# A nanobody against a helical face of phosphoserine phosphatase SerB

The nanobody (VHH) covers a mostly helical surface of the phosphoserine phosphatase SerB from Lactobacillales, where exposed hydrophobic side chains lie among acidic and basic ones. Nothing here is measured: the structures are computed, and each effect on binding is judged from a model's assessment of the interface.

Target sequence, possibly a single domain of the enzyme: MKKVKGLLVMDVDSTLIMEEGIDLLGEEAGVGEQVASITERAMRGELDFEEALRERVALLKGLPETVLDTILGRIHFTPGAKELVAELHKRGYKVAVVSGGFHQTVDILAERLNLDYVKANHLEIINGKLTGRVLGE

Starting nanobody: EVKLVESGGGLVQPGGSLRLSCAASGSISSLRLIGWYRQTPGKQRDLVADILRSDRKYYGDSVKGRFTISRDNTKNTVYLQMNSLKPEDTAVYYCYGLTNRGNSYWGQGTQVTVSS

This is the structural model for those sequences.
Amino acid sequence: MKKVKGLLVMDVDSTLIMEEGIDLLGEEAGVGEQVASITERAMRGELDFEEALRERVALLKGLPETVLDTILGRIHFTPGAKELVAELHKRGYKVAVVSGGFHQTVDILAERLNLDYVKANHLEIINGKLTGRVLGE
Amino acid sequence: EVKLVESGGGLVQPGGSLRLSCAASGSISSLRLIGWYRQTPGKQRDLVADILRSDRKYYGDSVKGRFTISRDNTKNTVYLQMNSLKPEDTAVYYCYGLTNRGNSYWGQGTQVTVSS
Repeated sequence: MKKVKGLLVMDVDSTLIMEEGIDLLGEEAGVGEQVASITERAMRGELDFEEALRERVALLKGLPETVLDTILGRIHFTPGAKELVAELHKRGYKVAVVSGGFHQTVDILAERLNLDYVKANHLEIINGKLTGRVLGE
Repeated sequence: EVKLVESGGGLVQPGGSLRLSCAASGSISSLRLIGWYRQTPGKQRDLVADILRSDRKYYGDSVKGRFTISRDNTKNTVYLQMNSLKPEDTAVYYCYGLTNRGNSYWGQGTQVTVSS
């Protein structure tokens, strides 16, 4: 086993992938404009990050969990992302992501990129449907 | 707990085909993702293919068009059909699974050698 030289921490959305996961979910739910409005309000300081997350996720209530796999089919790795991770591993680094997105999608992306650690939010899913709530770790 | 056992590896000539199997001890439908990695000595593992519980499939760039992943829930098994094999496909092939919680399970590997 090679010695670990360090840990690199990266973001996922618009960094390792081309898209924003919450925007794709909003589009599948037909509430994309409402999601965008909440994001804009948060960027203006009218909501903090956690309030904005909760409001956007509330708009997803009732979506079937299969939507999470649907949006995975719409996600594209940023050109060079896989090569970057491979190079960091060659140099003895482990790679972690901290994401404002959700483990239900980010865990799959992390596996495909061969990432070492993931910290993200969890969507609450009951009886195969999103409840509109975010669970803490 | 899920145990994954690979089979179907072996020696094959370039241009040949092999079919790998990954049998699961628990219900394979409980895994969000199941798939295949491969590794050559001294190199990092390389994603070959995966299949989601929804049947959506993903392939590594080096195997697209040559390999096909499939799942049979009644046999609790995932398959990797490998066609048009090349010497650079030589590796130990590992089956792995990922739960919704991010827990992973790995098989012990099966050797595939492509050589004339």

Residues are numbered sequentially along each chain, without an antibody numbering scheme. Each step mutates the template, meaning the best design so far, and is compared with it.

## CDR2, CDR3 and the charged side chains they face

Step 1 combines D50R in CDR2 with Y96N and L98A in CDR3. In the template, D50 forms a salt bridge with target R112, while Y96 and L98 rest against target E111 and D107, respectively. Predicted binding is greatly reduced, and the variant cannot be placed reliably. An arginine facing target R112 would replace attraction with repulsion, although the shortened CDR3 side chains may also contribute.

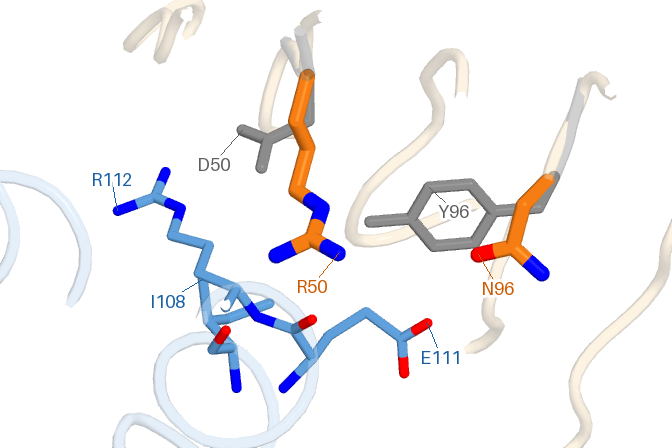
D50R and Y96N, laid onto the template's pose near target I108, E111 and R112, with old side chains in gray, new ones in orange and target residues in blue. In every panel, a dashed line is a polar contact in that particular model; only those that persist from model to model count as bonds in the text.

Step 2 makes R56G and Y58A in CDR2 and G102E in CDR3. R56 hydrogen-bonds to the backbone of target D69, Y58 lies against target F77 and R112 and bonds to target K82, and G102 grazes target D107. The predicted effect is negative. A58 still meets target R112, G56 only brushes it, and E102 has no lasting partner. Framework Q44 also loses its hydrogen bond to target H89. Stripping large side chains from CDR2 is a plausible cause.

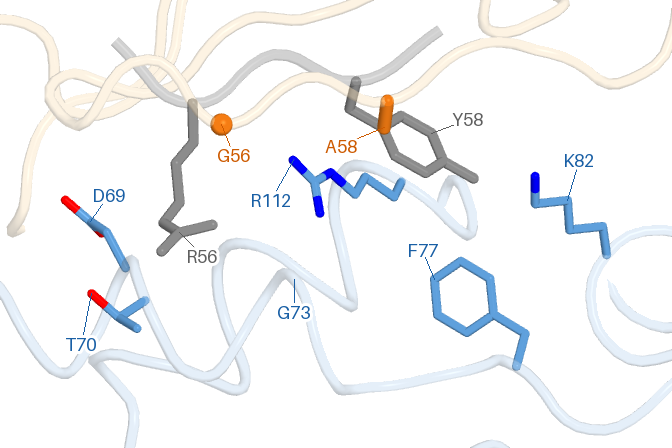
Y58A and R56G, with target D69, F77, K82 and R112.

Step 3 tests G102P alone, at the CDR3 glycine that skims target D107. Predicted binding is essentially unchanged, and the template keeps glycine. Proline makes no persistent contact, which suggests that this position is peripheral and tolerates a stiffer backbone.

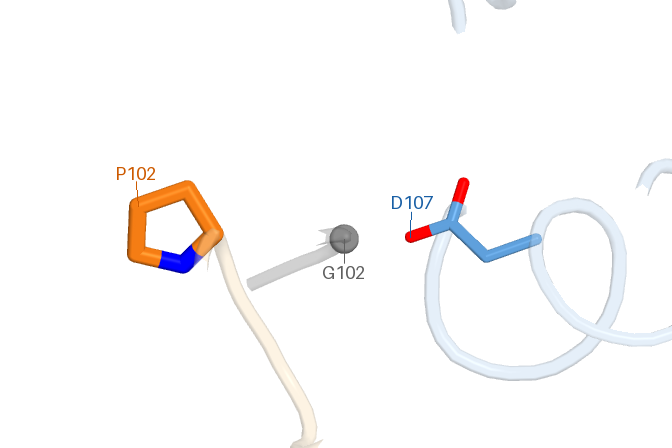
G102P beside target D107.

In step 4, R53Q replaces a CDR2 arginine that is salt-bridged to target E65. The predicted effect is about neutral, and the mutation is not carried forward. Q53 makes only glancing contact with target D69, and framework Y37 loses a hydrogen bond to target E111. The bridge appears dispensable, as ion pairs exposed to water often are.

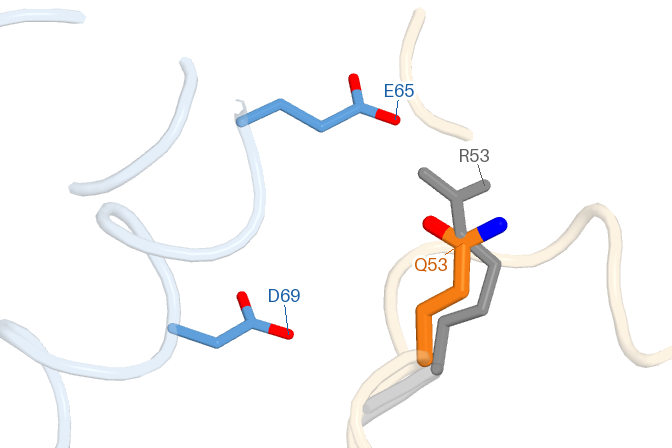
R53Q, with target E65 and D69.

## The hydrophobic patch and its rim

Step 5 brings together L52M and S54T in CDR2 and L98M in CDR3. L52 touches target D69 and I108, S54 hydrogen-bonds to target D69, and L98 meets target D107. Predicted binding is reduced. M52 trades target I108 for L72, T54 lies against target T66 and D69, and M98 spreads over target D107, I108 and E111. Neither T54 nor binder R56 now hydrogen-bonds to target D69, a loss that may outweigh the added packing.

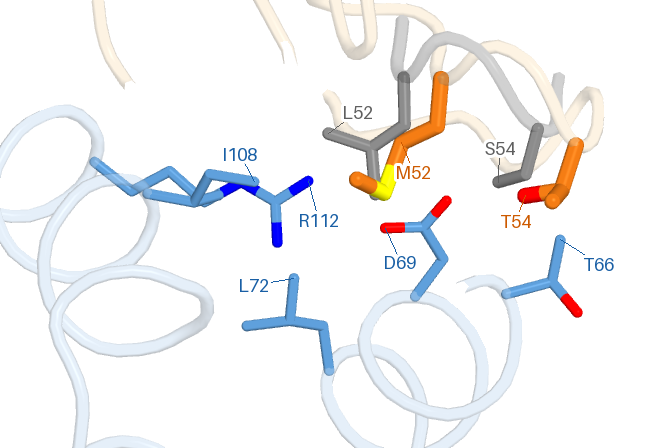
L52M and S54T, with target T66, D69, L72 and I108.

Step 6 is L33N, at a CDR1 leucine that sits against target I108. The predicted effect is strongly negative, with no dependable bound arrangement. Asparagine is close to leucine in size but polar, so the likely cost is placing an amide against a hydrocarbon side chain that offers it no hydrogen bond.

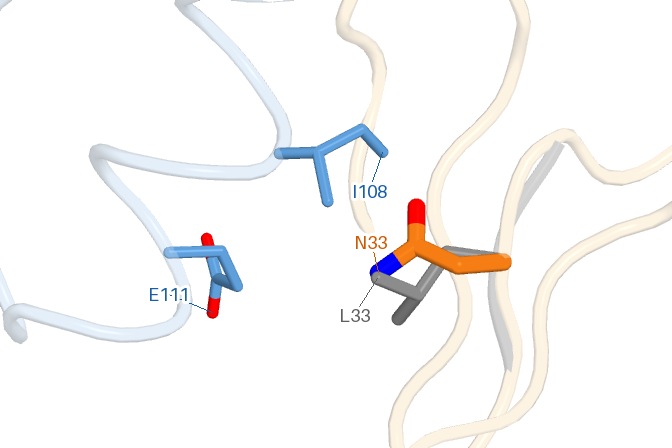
L33N, superimposed on the template's pose near target I108 and E111.

Step 7 introduces L52F in CDR2 with L98R and N100D in CDR3. L52 contacts target D69 and I108, L98 contacts target D107, and N100 has no regular partner. Predicted binding is improved, and all three mutations enter the template.

F52 spans target D69, L72 and I108, and R98 forms a salt bridge with target D107, while D100 lies near the like charge of target E65. Framework Q44 and R45 gain contact with target N114, whereas binder R32 leaves target I108 and binder Y37 loses its hydrogen bonds to target E111. Fuller hydrophobic coverage and a positive charge near acidic residues could both help, but no mutation can be credited individually.

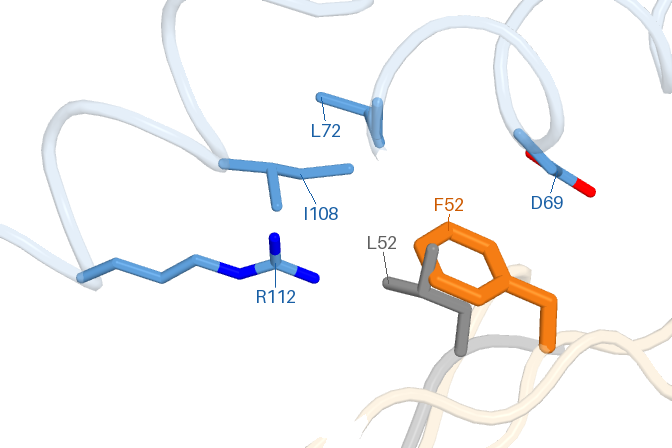
L52F, with target D69, L72, I108 and R112.

Step 8 applies L33S in CDR1 and R56N and Y58P in CDR2. L33 rests on target I108. In this template, R56 lies along target D69 and T70, hydrogen-bonding to the latter, and Y58 just reaches target R112. Predicted binding is sharply reduced, and the model finds no convincing placement. Lost contacts may combine with distortion of the CDR2 backbone by proline.

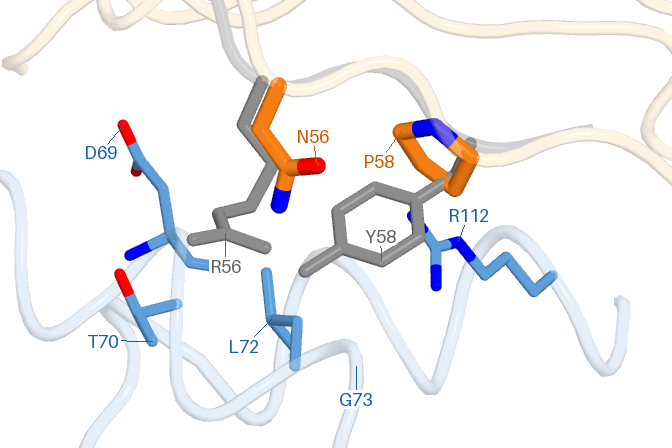
Y58P and R56N, laid onto the template's pose beside target D69, T70, G73 and R112.

Step 9 stays within CDR2, with F52W, S54D and Y58H. F52 covers target D69, L72 and I108, S54 touches target T66 and bonds to target D69, and Y58 brushes target R112. The predicted effect is large and negative. The bound geometry is too uncertain to assign contacts, but D54 would probably repel target D69, and tryptophan may be too bulky for this site.

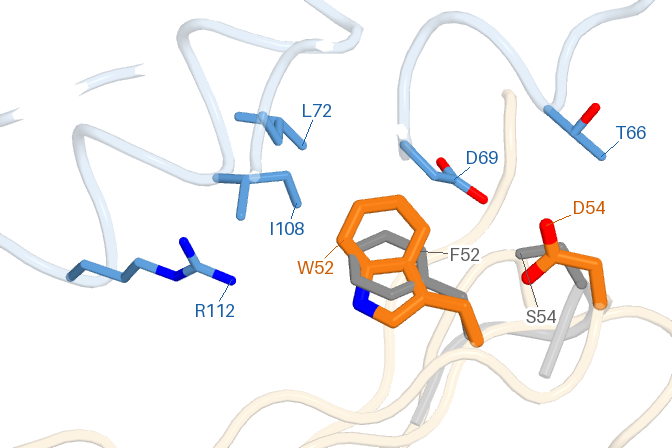
F52W and S54D, with target T66, D69, L72 and I108.

Step 10 makes the single mutation R98W, at the CDR3 arginine paired with target D107. Predicted binding is greatly reduced. W98 lies across target D107, I108 and E111, while binder F52 loses target I108 and framework Q44 loses its packing against target H89. A large neutral ring seems poorly suited to this acidic stretch and may disturb the fit elsewhere.

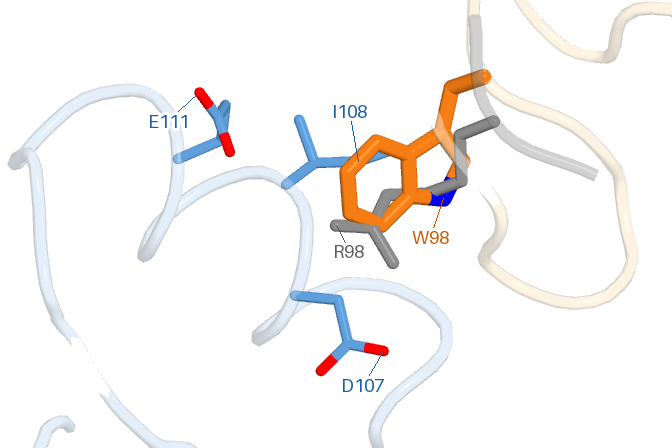
R98W, with target D107, I108 and E111.

Step 11 comprises F52Y, S54N and Y58Q. These replace the CDR2 ring over target L72 and I108, the serine bonded to target D69, and the tyrosine at the edge of target R112. A strongly negative predicted effect follows, and no trustworthy complex emerges. Burying a new hydroxyl at binder position 52 could be costly, but its effect cannot be separated from the other changes.

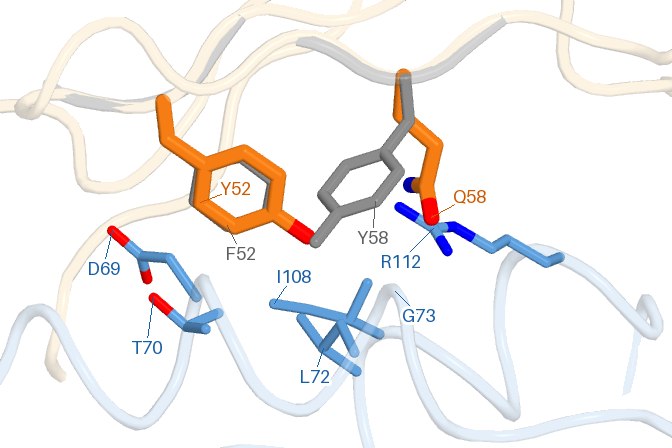
F52Y and Y58Q, overlaid on the template's pose near target D69, L72, I108 and R112.

## CDR1, CDR3 and the helix carrying target I108

Step 12 tests Y96W, at the CDR3 tyrosine lying against target E111. Predicted binding is reduced. W96 touches the same residue, so the contacts do not explain the difference.

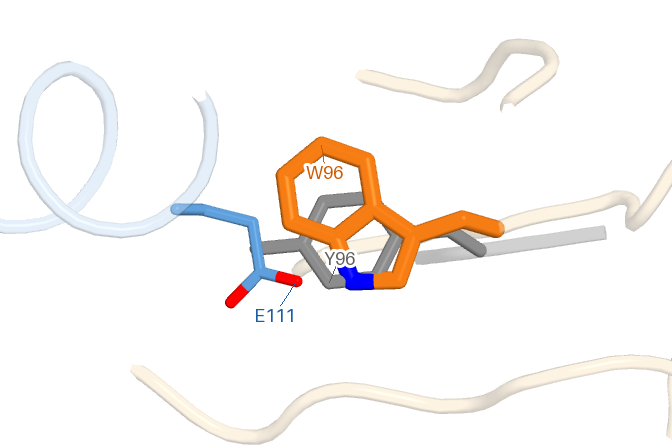
Y96W beside target E111.

Step 13 alters each CDR, with R32Y, F52Q and D100V. R32 forms a salt bridge with target D69 and bonds to the backbone of target Q104, F52 covers the hydrophobic patch, and D100 sits near target E65. The predicted effect is strongly negative.

The nanobody shifts on the surface. Y32 bonds to the backbone of target L68 and Q104 and meets target L72 and I108. Q52 bonds to target R112 and the backbone of target D69, and V100 touches target E65 and I125. Framework Q44 loses contact with target A86 and N114. The new interactions apparently fail to compensate for the lost salt bridge, phenyl ring and framework packing.

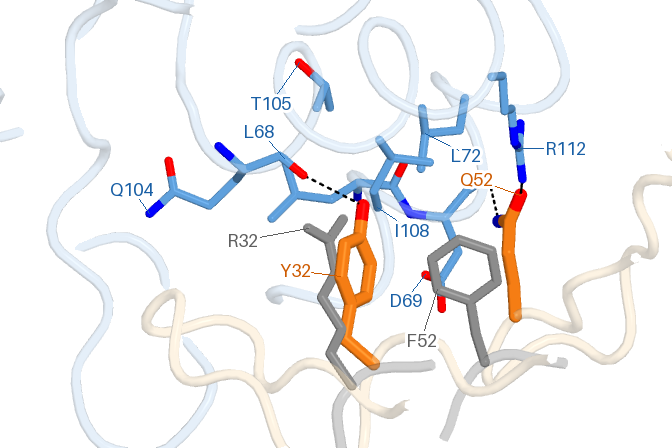
R32Y and F52Q, with target L68, D69, L72, Q104, I108 and R112.

Step 14 combines L33S, R56Y and Y96W. L33 contacts target I108, R56 contacts target D69 and T70, and Y96 contacts target E111. Predicted binding is reduced. S33 has no stable contact, W96 stays on target E111, and Y56 lies over target D69, L72 and G73 while bonding to target R112. The loss is milder than in step 8, which also includes L33S, so the accompanying mutations probably influence how much losing this leucine costs.

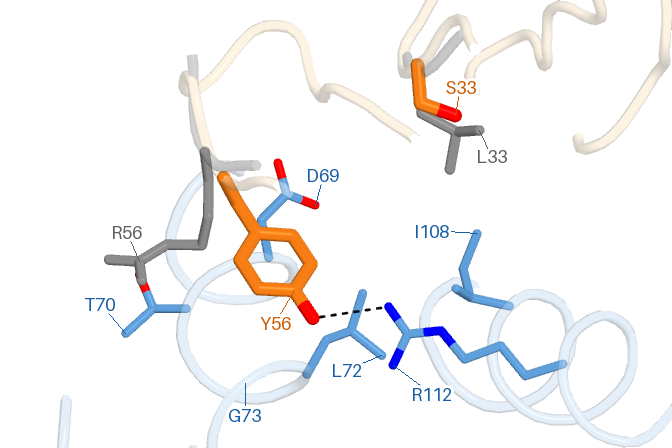
R56Y and L33S, with target D69, L72, G73, I108 and R112.

Step 15 makes R32H, Y96F and R98K. R32 and R98 form salt bridges with target D69 and D107, respectively, and Y96 leans on target E111. Predicted binding is heavily reduced, leaving the nanobody's position uncertain. Histidine is shorter than arginine and mostly uncharged, so a broken pairing with target D69 is one plausible cause. Removing the hydroxyl of binder Y96 may also matter.

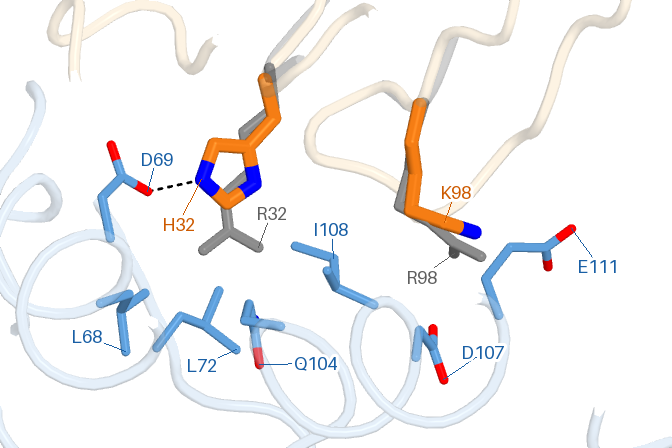
R32H and R98K, laid onto the template's pose near target D69, Q104, D107 and I108.

Step 16 tests R98K alone, again replacing the arginine bridged to target D107. The predicted effect is positive, and the variant becomes the template. K98 rests against target I108 without the salt bridge, and framework Y37 gains contact with target R112. Lysine may fit better by laying its hydrocarbon stem on the patch while keeping a positive charge in an acidic neighbourhood. The loss in step 15 therefore probably arises from R32H, Y96F or the combination of mutations.

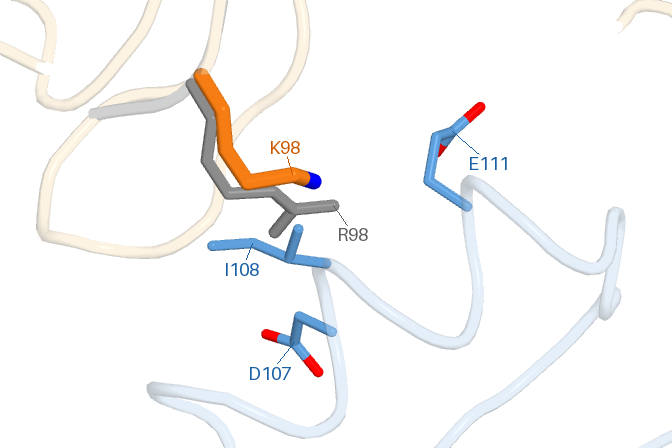
R98K, with target D107, I108 and E111.

## The interface as a whole

The best design comes from step 16. It differs from the starting nanobody by L52F, L98K and N100D, its predicted binding is greatly improved over the start, and its interface is modelled with confidence.

Final nanobody: EVKLVESGGGLVQPGGSLRLSCAASGSISSLRLIGWYRQTPGKQRDLVADIFRSDRKYYGDSVKGRFTISRDNTKNTVYLQMNSLKPEDTAVYYCYGKTDRGNSYWGQGTQVTVSS

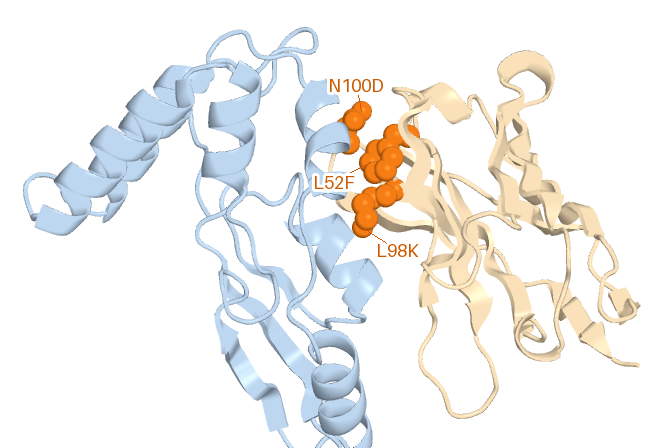
The whole final complex, with the target in pale blue, the binder in pale orange and side chains that differ from the start as orange spheres.

The predictions favor hydrophobic cover for target L72 and I108, supplied by binder L33 and F52, with matched polar partners around it. Binder R32 pairs with target D69, binder D50 pairs with target R112, and the small hydroxyl side chain of binder S54 bonds to target D69. Binder R56 and Y58 add packing and hydrogen bonds along target D69 to G73. Of these binder positions, only 33 is tested alone. The framework extends the modelled interface, with Y37, Q44, R45 and D46 meeting target R112, H89, E111 and K82, respectively.

In CDR3, the predictions favor tyrosine over tryptophan at position 96 and a flexible, positive side chain at 98, with lysine ahead of arginine. Binder positions 53 and 102 tolerate glutamine and proline, and D100 has no demonstrated benefit of its own. The changes to avoid, as far as the predictions go, are a small polar residue at 33, tryptophan at 96 or 98, and combinations that remove the partners of target D69 and R112 or confront those residues with like charges.